User: What surface does this nanobody cover on its target, a RelE/ParE family type II toxin from Hyphomicrobiales?

Target: MNIRFSNAARRGLKAMPAKDQAAMVAKLIRYTDNGEGDVVKLTDQPGYRLRHGNSRAVFELIDGIYVIKVAHRREVYR

Starting nanobody: QVQLVETGGGLVQAGGSLRLSCAASGRTRQLDALAWFRQAPGTEREFVALINRNGIWVYADSVKGRFVISRDNDKNMAYLQMNSLKSEDTAIYYCGAFDDGKGRKEKSDDDTNYWGQGTQVTVSS

Model: Mainly a helical face running from A18 to D33, plus nearby I3, F5, R10 and H52. All structures and outcomes here are predicted, not measured. Numbering is sequential along each chain, with no antibody scheme. Substitutions are in the binder, their contacts are target residues, and a variant carries forward only if it beats the running best.

User: Binder D32 in CDR1 forms a salt bridge with target R30, and V58 in CDR2 packs on I3, F5, V25 and I29. How does D32->Y + V58->Y compare with the start?

Model: Far ahead in predicted binding, so it becomes the running best. The pose shifts: Y32 packs on R30 and hydrogen-bonds to its backbone and D33, while Y58 packs on F5, R10 and V25 and hydrogen-bonds to R10. Tyrosine probably suits these partly greasy, partly polar patches, though neither substitution is isolated.

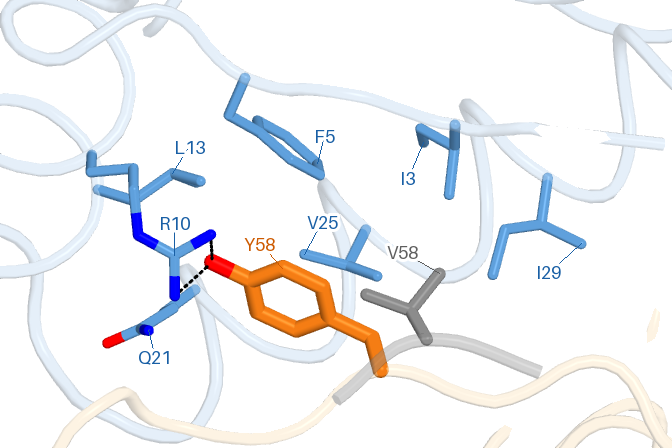
V58->Y near F5, R10 and V25, with the old side chain gray, the new orange and target residues blue. Each close-up shows one of several predicted models, with close polar atoms joined by dashes; the text counts only contacts that most of the models share.

User: N52 touches I29 and D33, Y58 holds its patch, and in CDR3, N113 meets K19 while K105 has no steady partner. True or false: N52->K + Y58->E + K105->E + N113->Q would cost binding.

Model: True, a large loss is predicted, with no reliable pose. Putting charge against hydrophobic F5 and V25 is a plausible cause.

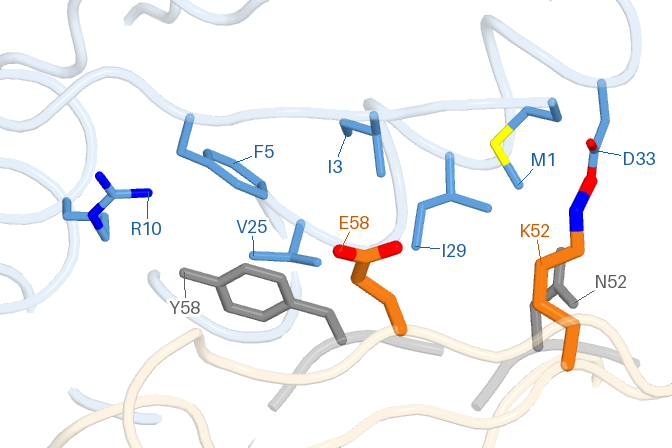
Y58->E and N52->K near F5, V25, I29 and D33.

User: Y32 engages R30 and D33; Y58 engages F5, R10 and V25. Is Y32->L + Y58->W expected to increase affinity?

Model: No, a large decrease is expected. L32 packs on A26 and R30, and W58 on I3, F5 and V25. Both tyrosines' hydrogen bonds vanish, suggesting that greasy bulk alone is insufficient.

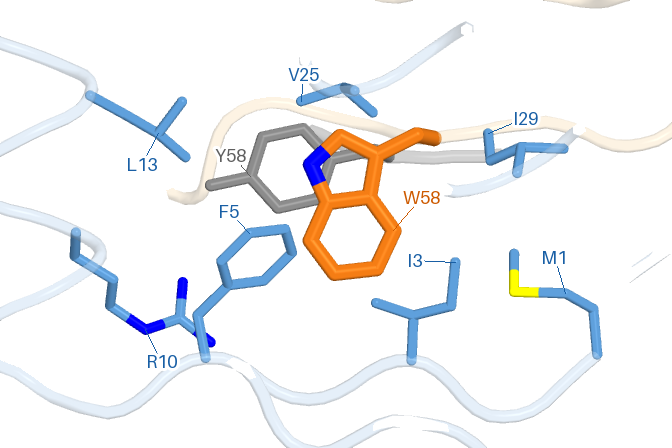
Y58->W near I3, F5 and V25.

User: In CDR3, D109 grazes R51, H52 and G53, and T112 has no steady contact. What happens with D109->T + T112->L?

Model: Predicted binding increases, making this the running best. Neither new residue makes steady contact, though binder D111 now packs on H52. The effect may be indirect, through loop shape.

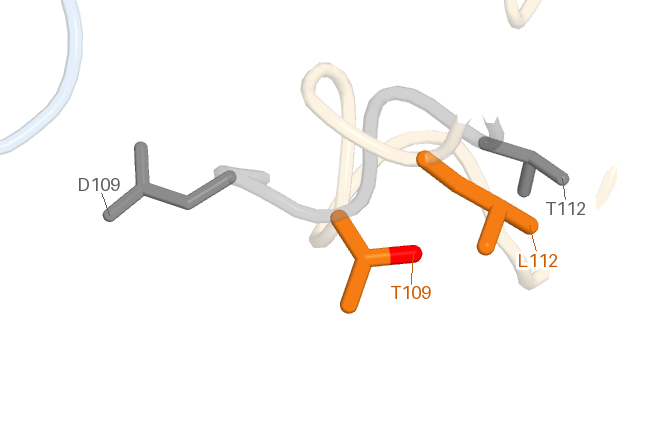
D109->T and T112->L, old binder overlaid on the new pose, with no target residue close enough to draw.

User: I56 packs on I29, and Y58 on F5, R10, L13 and V25; K102 and N113 lack steady contacts. How does I56->L + Y58->N + K102->R + N113->A stack up?

Model: Far behind in the prediction, without a dependable pose. Asparagine is probably too small and polar to replace the ring.

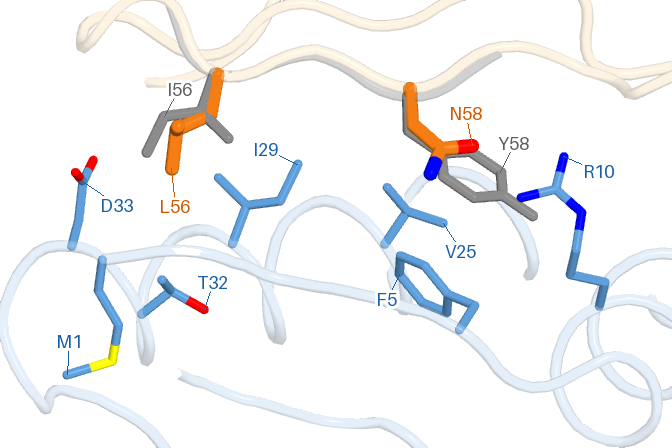
Y58->N and I56->L overlaid on the earlier pose, near F5, V25 and I29.

User: Y58 covers that same patch, and D111 rests on H52. True or false: Y58->F + D111->T would cost binding.

Model: True, the model predicts a loss. F58 keeps F5, L13 and V25 but loses R10, and T111 lets go of H52. Either could matter.

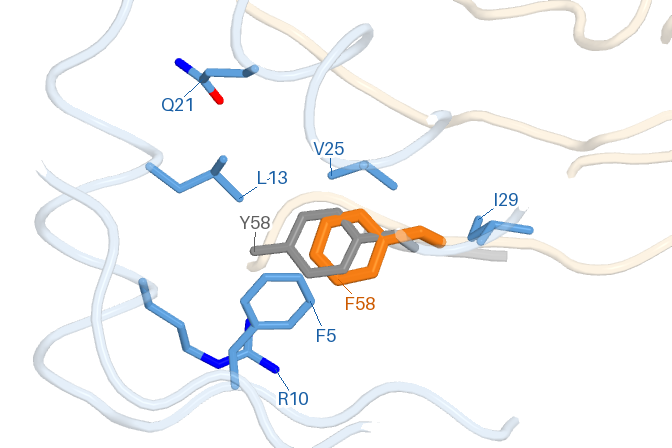
Y58->F near F5, R10, L13 and V25.

User: I56 touches I29 and F98 touches A22 and A23, while the backbones of Y59 and D99 hydrogen-bond to R10 and R30, respectively. Should I56->G + Y59->M + F98->D + D99->Y increase affinity?

Model: No, a steep decrease is expected. G56 and D98 only skim the target, and both backbone bonds go. Stripping hydrophobic cover from the helix likely contributes.

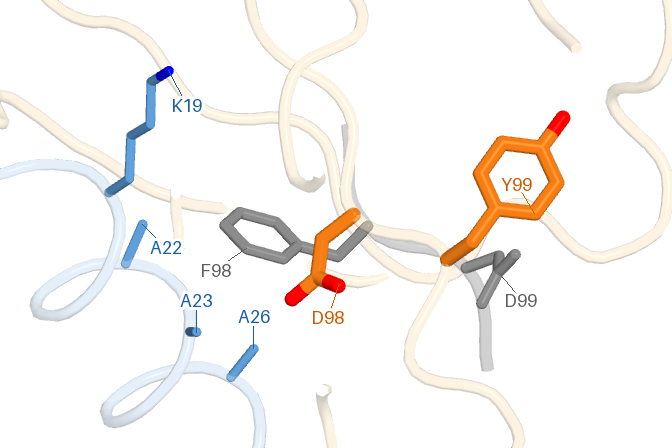
F98->D and D99->Y near A22, A23 and A26.

User: F98 sits on A22 and A23, D100's backbone bonds to R30, and K107 and S108 lack steady partners. What does F98->I + D100->P + K107->G + S108->D do?

Model: Predicted binding increases, and this becomes the running best. I98 packs on A22. P100 keeps the R30 bond and packs on K27 and R30, and binder G101 adds a backbone bond to R30. G107 brushes K27; D108 holds nothing steadily. Proline may brace the loop, but the four share the credit.

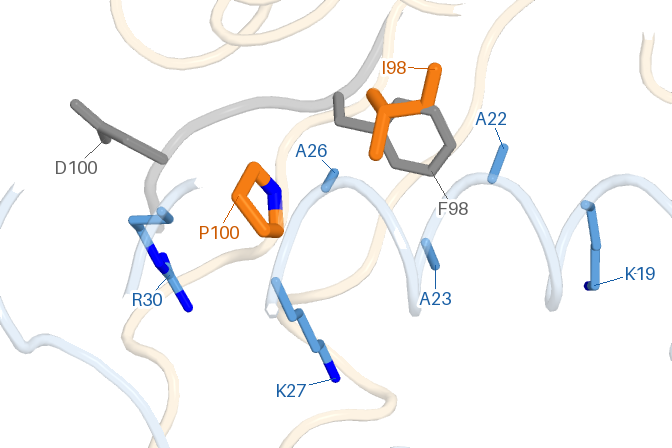
F98->I and D100->P near A22, K27 and R30.

User: L50 packs on A22 and V25, W57 brushes I29, Y58 fills its patch, and K105 contacts D38 and R51. How does L50->Q + W57->P + Y58->V + K105->R compare?

Model: Far behind, as modelled. Q50 hydrogen-bonds to the backbone at A22 and A26, but V58 gives up R10 and L13 for I3 and I29, P57 has no steady contact, and R105 hardly reaches its partners. Binder N52 and Y59 also lose hydrogen bonds, so the losses apparently outweigh the gains.

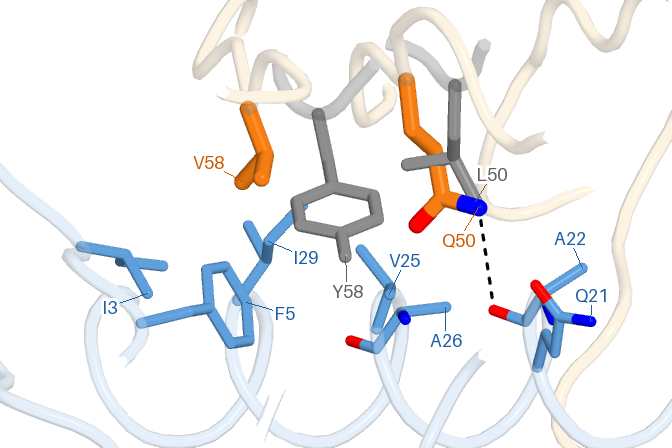
Y58->V and L50->Q near F5, A22, V25 and A26.

User: Y58 lies on F5, R10, L13 and V25, and R104 grazes D38. True or false: Y58->K + R104->I would cost binding.

Model: True, the predicted loss is large and no convincing pose emerges. Lysine would bring positive charge beside R10 and into a greasy patch, probably a poor match.

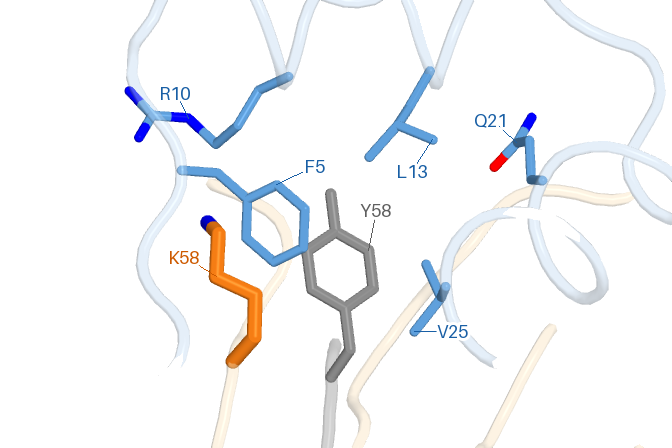
Y58->K near F5, R10, L13 and V25.

User: With Y58 in that patch and I98 on A22, is Y58->F + I98->V expected to increase affinity?

Model: No, a decrease is expected. Both keep their partners, though binder L50 loses V25 and D111 loses H52. The missing hydroxyl or the smaller valine could be responsible.

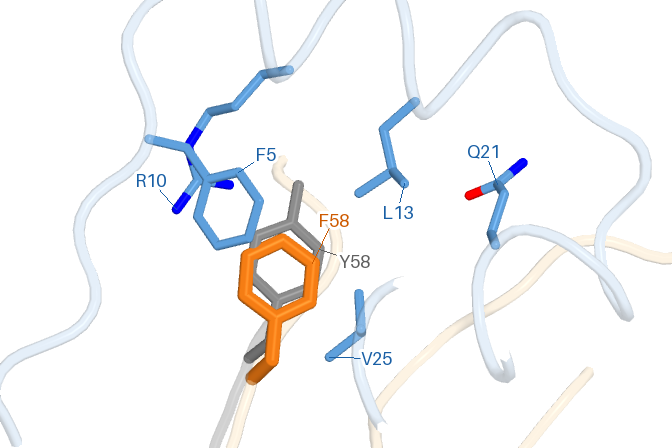
Y58->F near F5, R10, L13 and V25.

User: A33 grazes A26, W57 grazes I29, I98 touches A22, and P100 holds K27 and R30. What happens with A33->N + W57->P + I98->V + P100->A?

Model: Predicted binding decreases sharply, leaving the pose uncertain. Removing one proline and adding another may distort both CDR3 and CDR2.

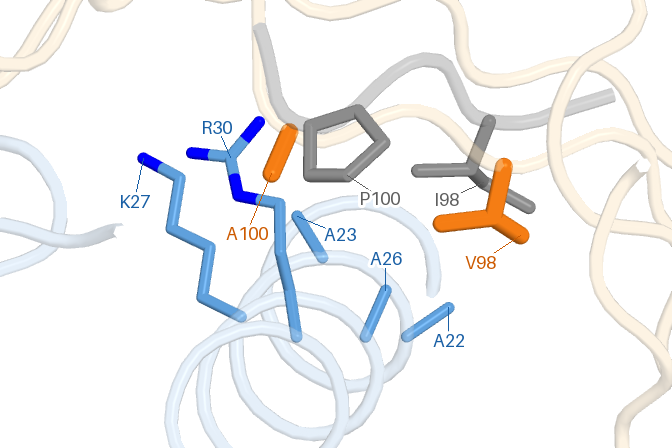
P100->A and I98->V near A22, K27 and R30.

User: L50 and Y58 share V25, and L50 also covers A22. How does L50->P + Y58->N stack up?

Model: Far behind by prediction, with no trustworthy pose. Both remove hydrophobic bulk, and proline may disturb the binder's strand.

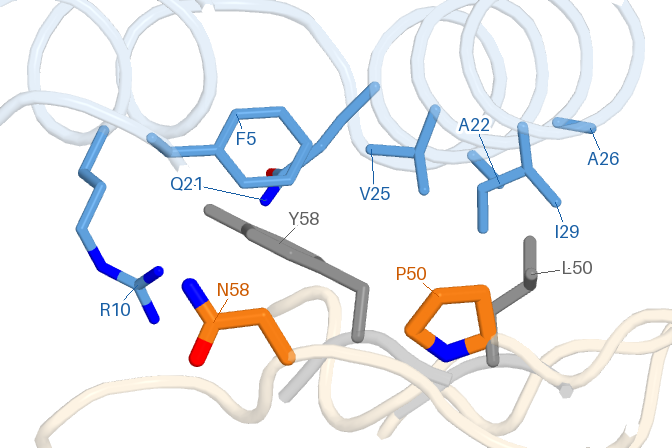
Y58->N and L50->P overlaid on the earlier pose, near F5, A22 and V25.

User: G107 brushes K27, and N113 packs on K19. True or false: G107->V + N113->K would cost binding.

Model: True, a loss is computed. Neither new residue makes steady contact, and P100's bond to R30 goes. Valine may restrict the loop, or K19 may repel the lysine.

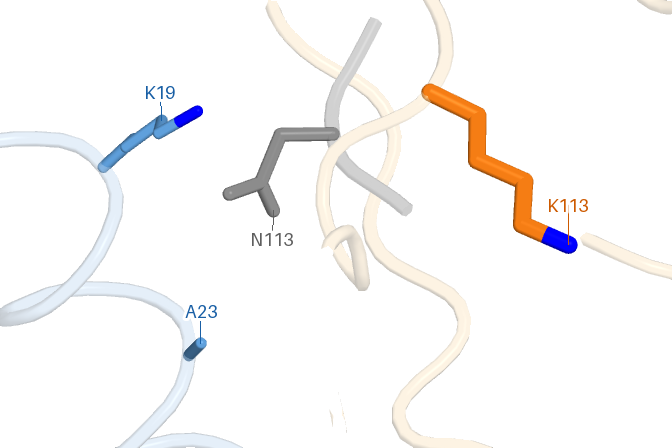
N113->K near K19 and A23.

User: G103 skims R30 and G37, and N113 meets K19. Is G103->K + N113->D expected to increase affinity?

Model: No, a large decrease is expected. Neither finds a steady partner, despite aspartate's charge complementing K19, and D111 leaves H52. The contacts don't explain so large a drop.

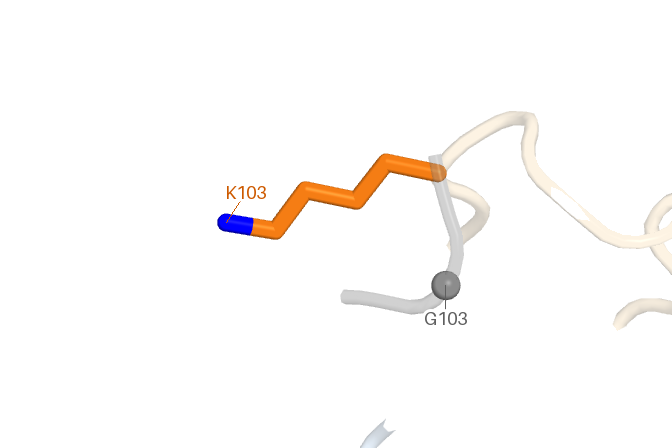
G103->K, old binder overlaid on the new pose, with no target residue close enough to draw.

User: Y58 packs on its usual four residues, and G103 lies near R30 and G37. What does Y58->F + G103->K do?

Model: Predicted binding decreases. F58 keeps all four, K103 makes no steady contact, and D111 loses H52. Every phenylalanine variant trails, hinting that the hydroxyl helps, but each carries another substitution.

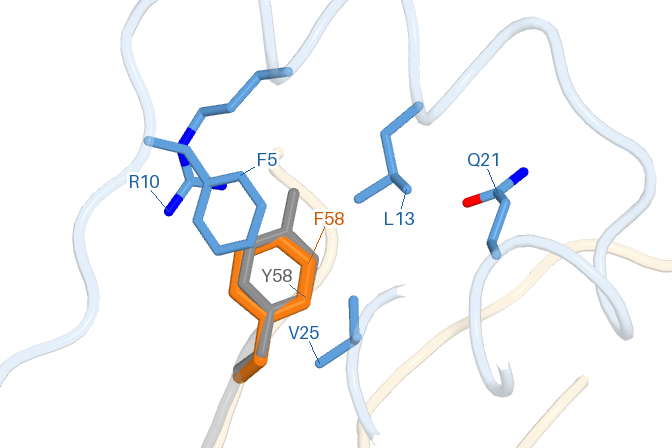
Y58->F near F5, R10, L13 and V25.

User: L50 touches A22 and V25, I56 touches I29, G101's backbone bonds to R30, and D111 pairs with K27 and packs on H52. How does L50->W + I56->Y + G101->Y + D111->W compare?

Model: Far behind in predicted binding, with no credible pose. Four large rings probably crowd the interface, and the K27 salt bridge becomes impossible.

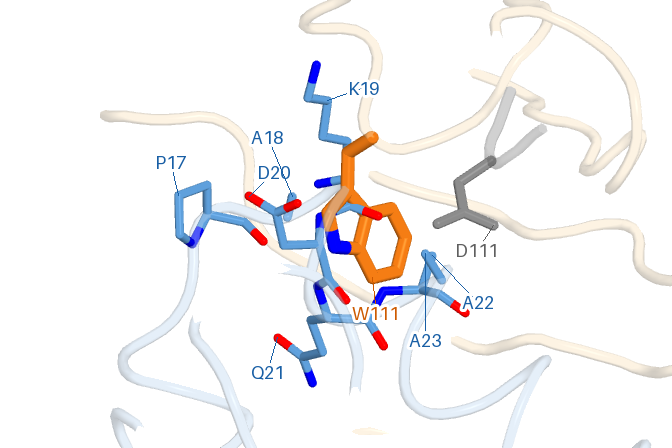
D111->W overlaid on the earlier pose, near K19, A22 and A23.

User: Which design is best overall?

Model: The one combining D32->Y + V58->Y + F98->I + D100->P + K107->G + S108->D + D109->T + T112->L. Its predicted binding far exceeds the start's, with a confidently modelled interface.

Final nanobody: QVQLVETGGGLVQAGGSLRLSCAASGRTRQLYALAWFRQAPGTEREFVALINRNGIWYYADSVKGRFVISRDNDKNMAYLQMNSLKSEDTAIYYCGAIDPGKGRKEGDTDDLNYWGQGTQVTVSS

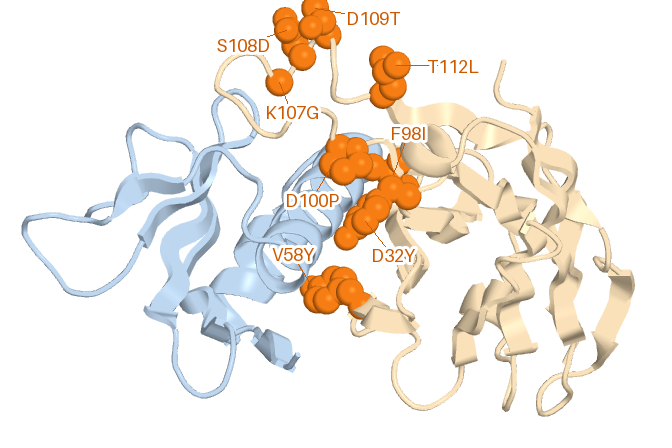
The final complex, target pale blue and binder pale orange, with changed side chains as orange spheres.

User: What does this target want from a binder?

Model: The predictions favor tyrosine at binder position 58, against target F5, R10, L13 and V25, and at 32, against R30 and D33. They favor medium-sized hydrophobic side chains at 50, 56 and 98 over A22, V25 and I29, flanked by framework F37, F47 and W115.

Polar contacts complete the modelled interface: N52 and N54 hydrogen-bond to target D33, D61 and D111 pair with target R10 and K27, and the backbone of P100 and G101 holds target R30.

The predictions disfavor charged or small residues at 58, prolines at 50 or 57, added bulk at the CDR3 glycines, and several large rings introduced together. Since substitutions always come in groups, each single-position preference remains an inference.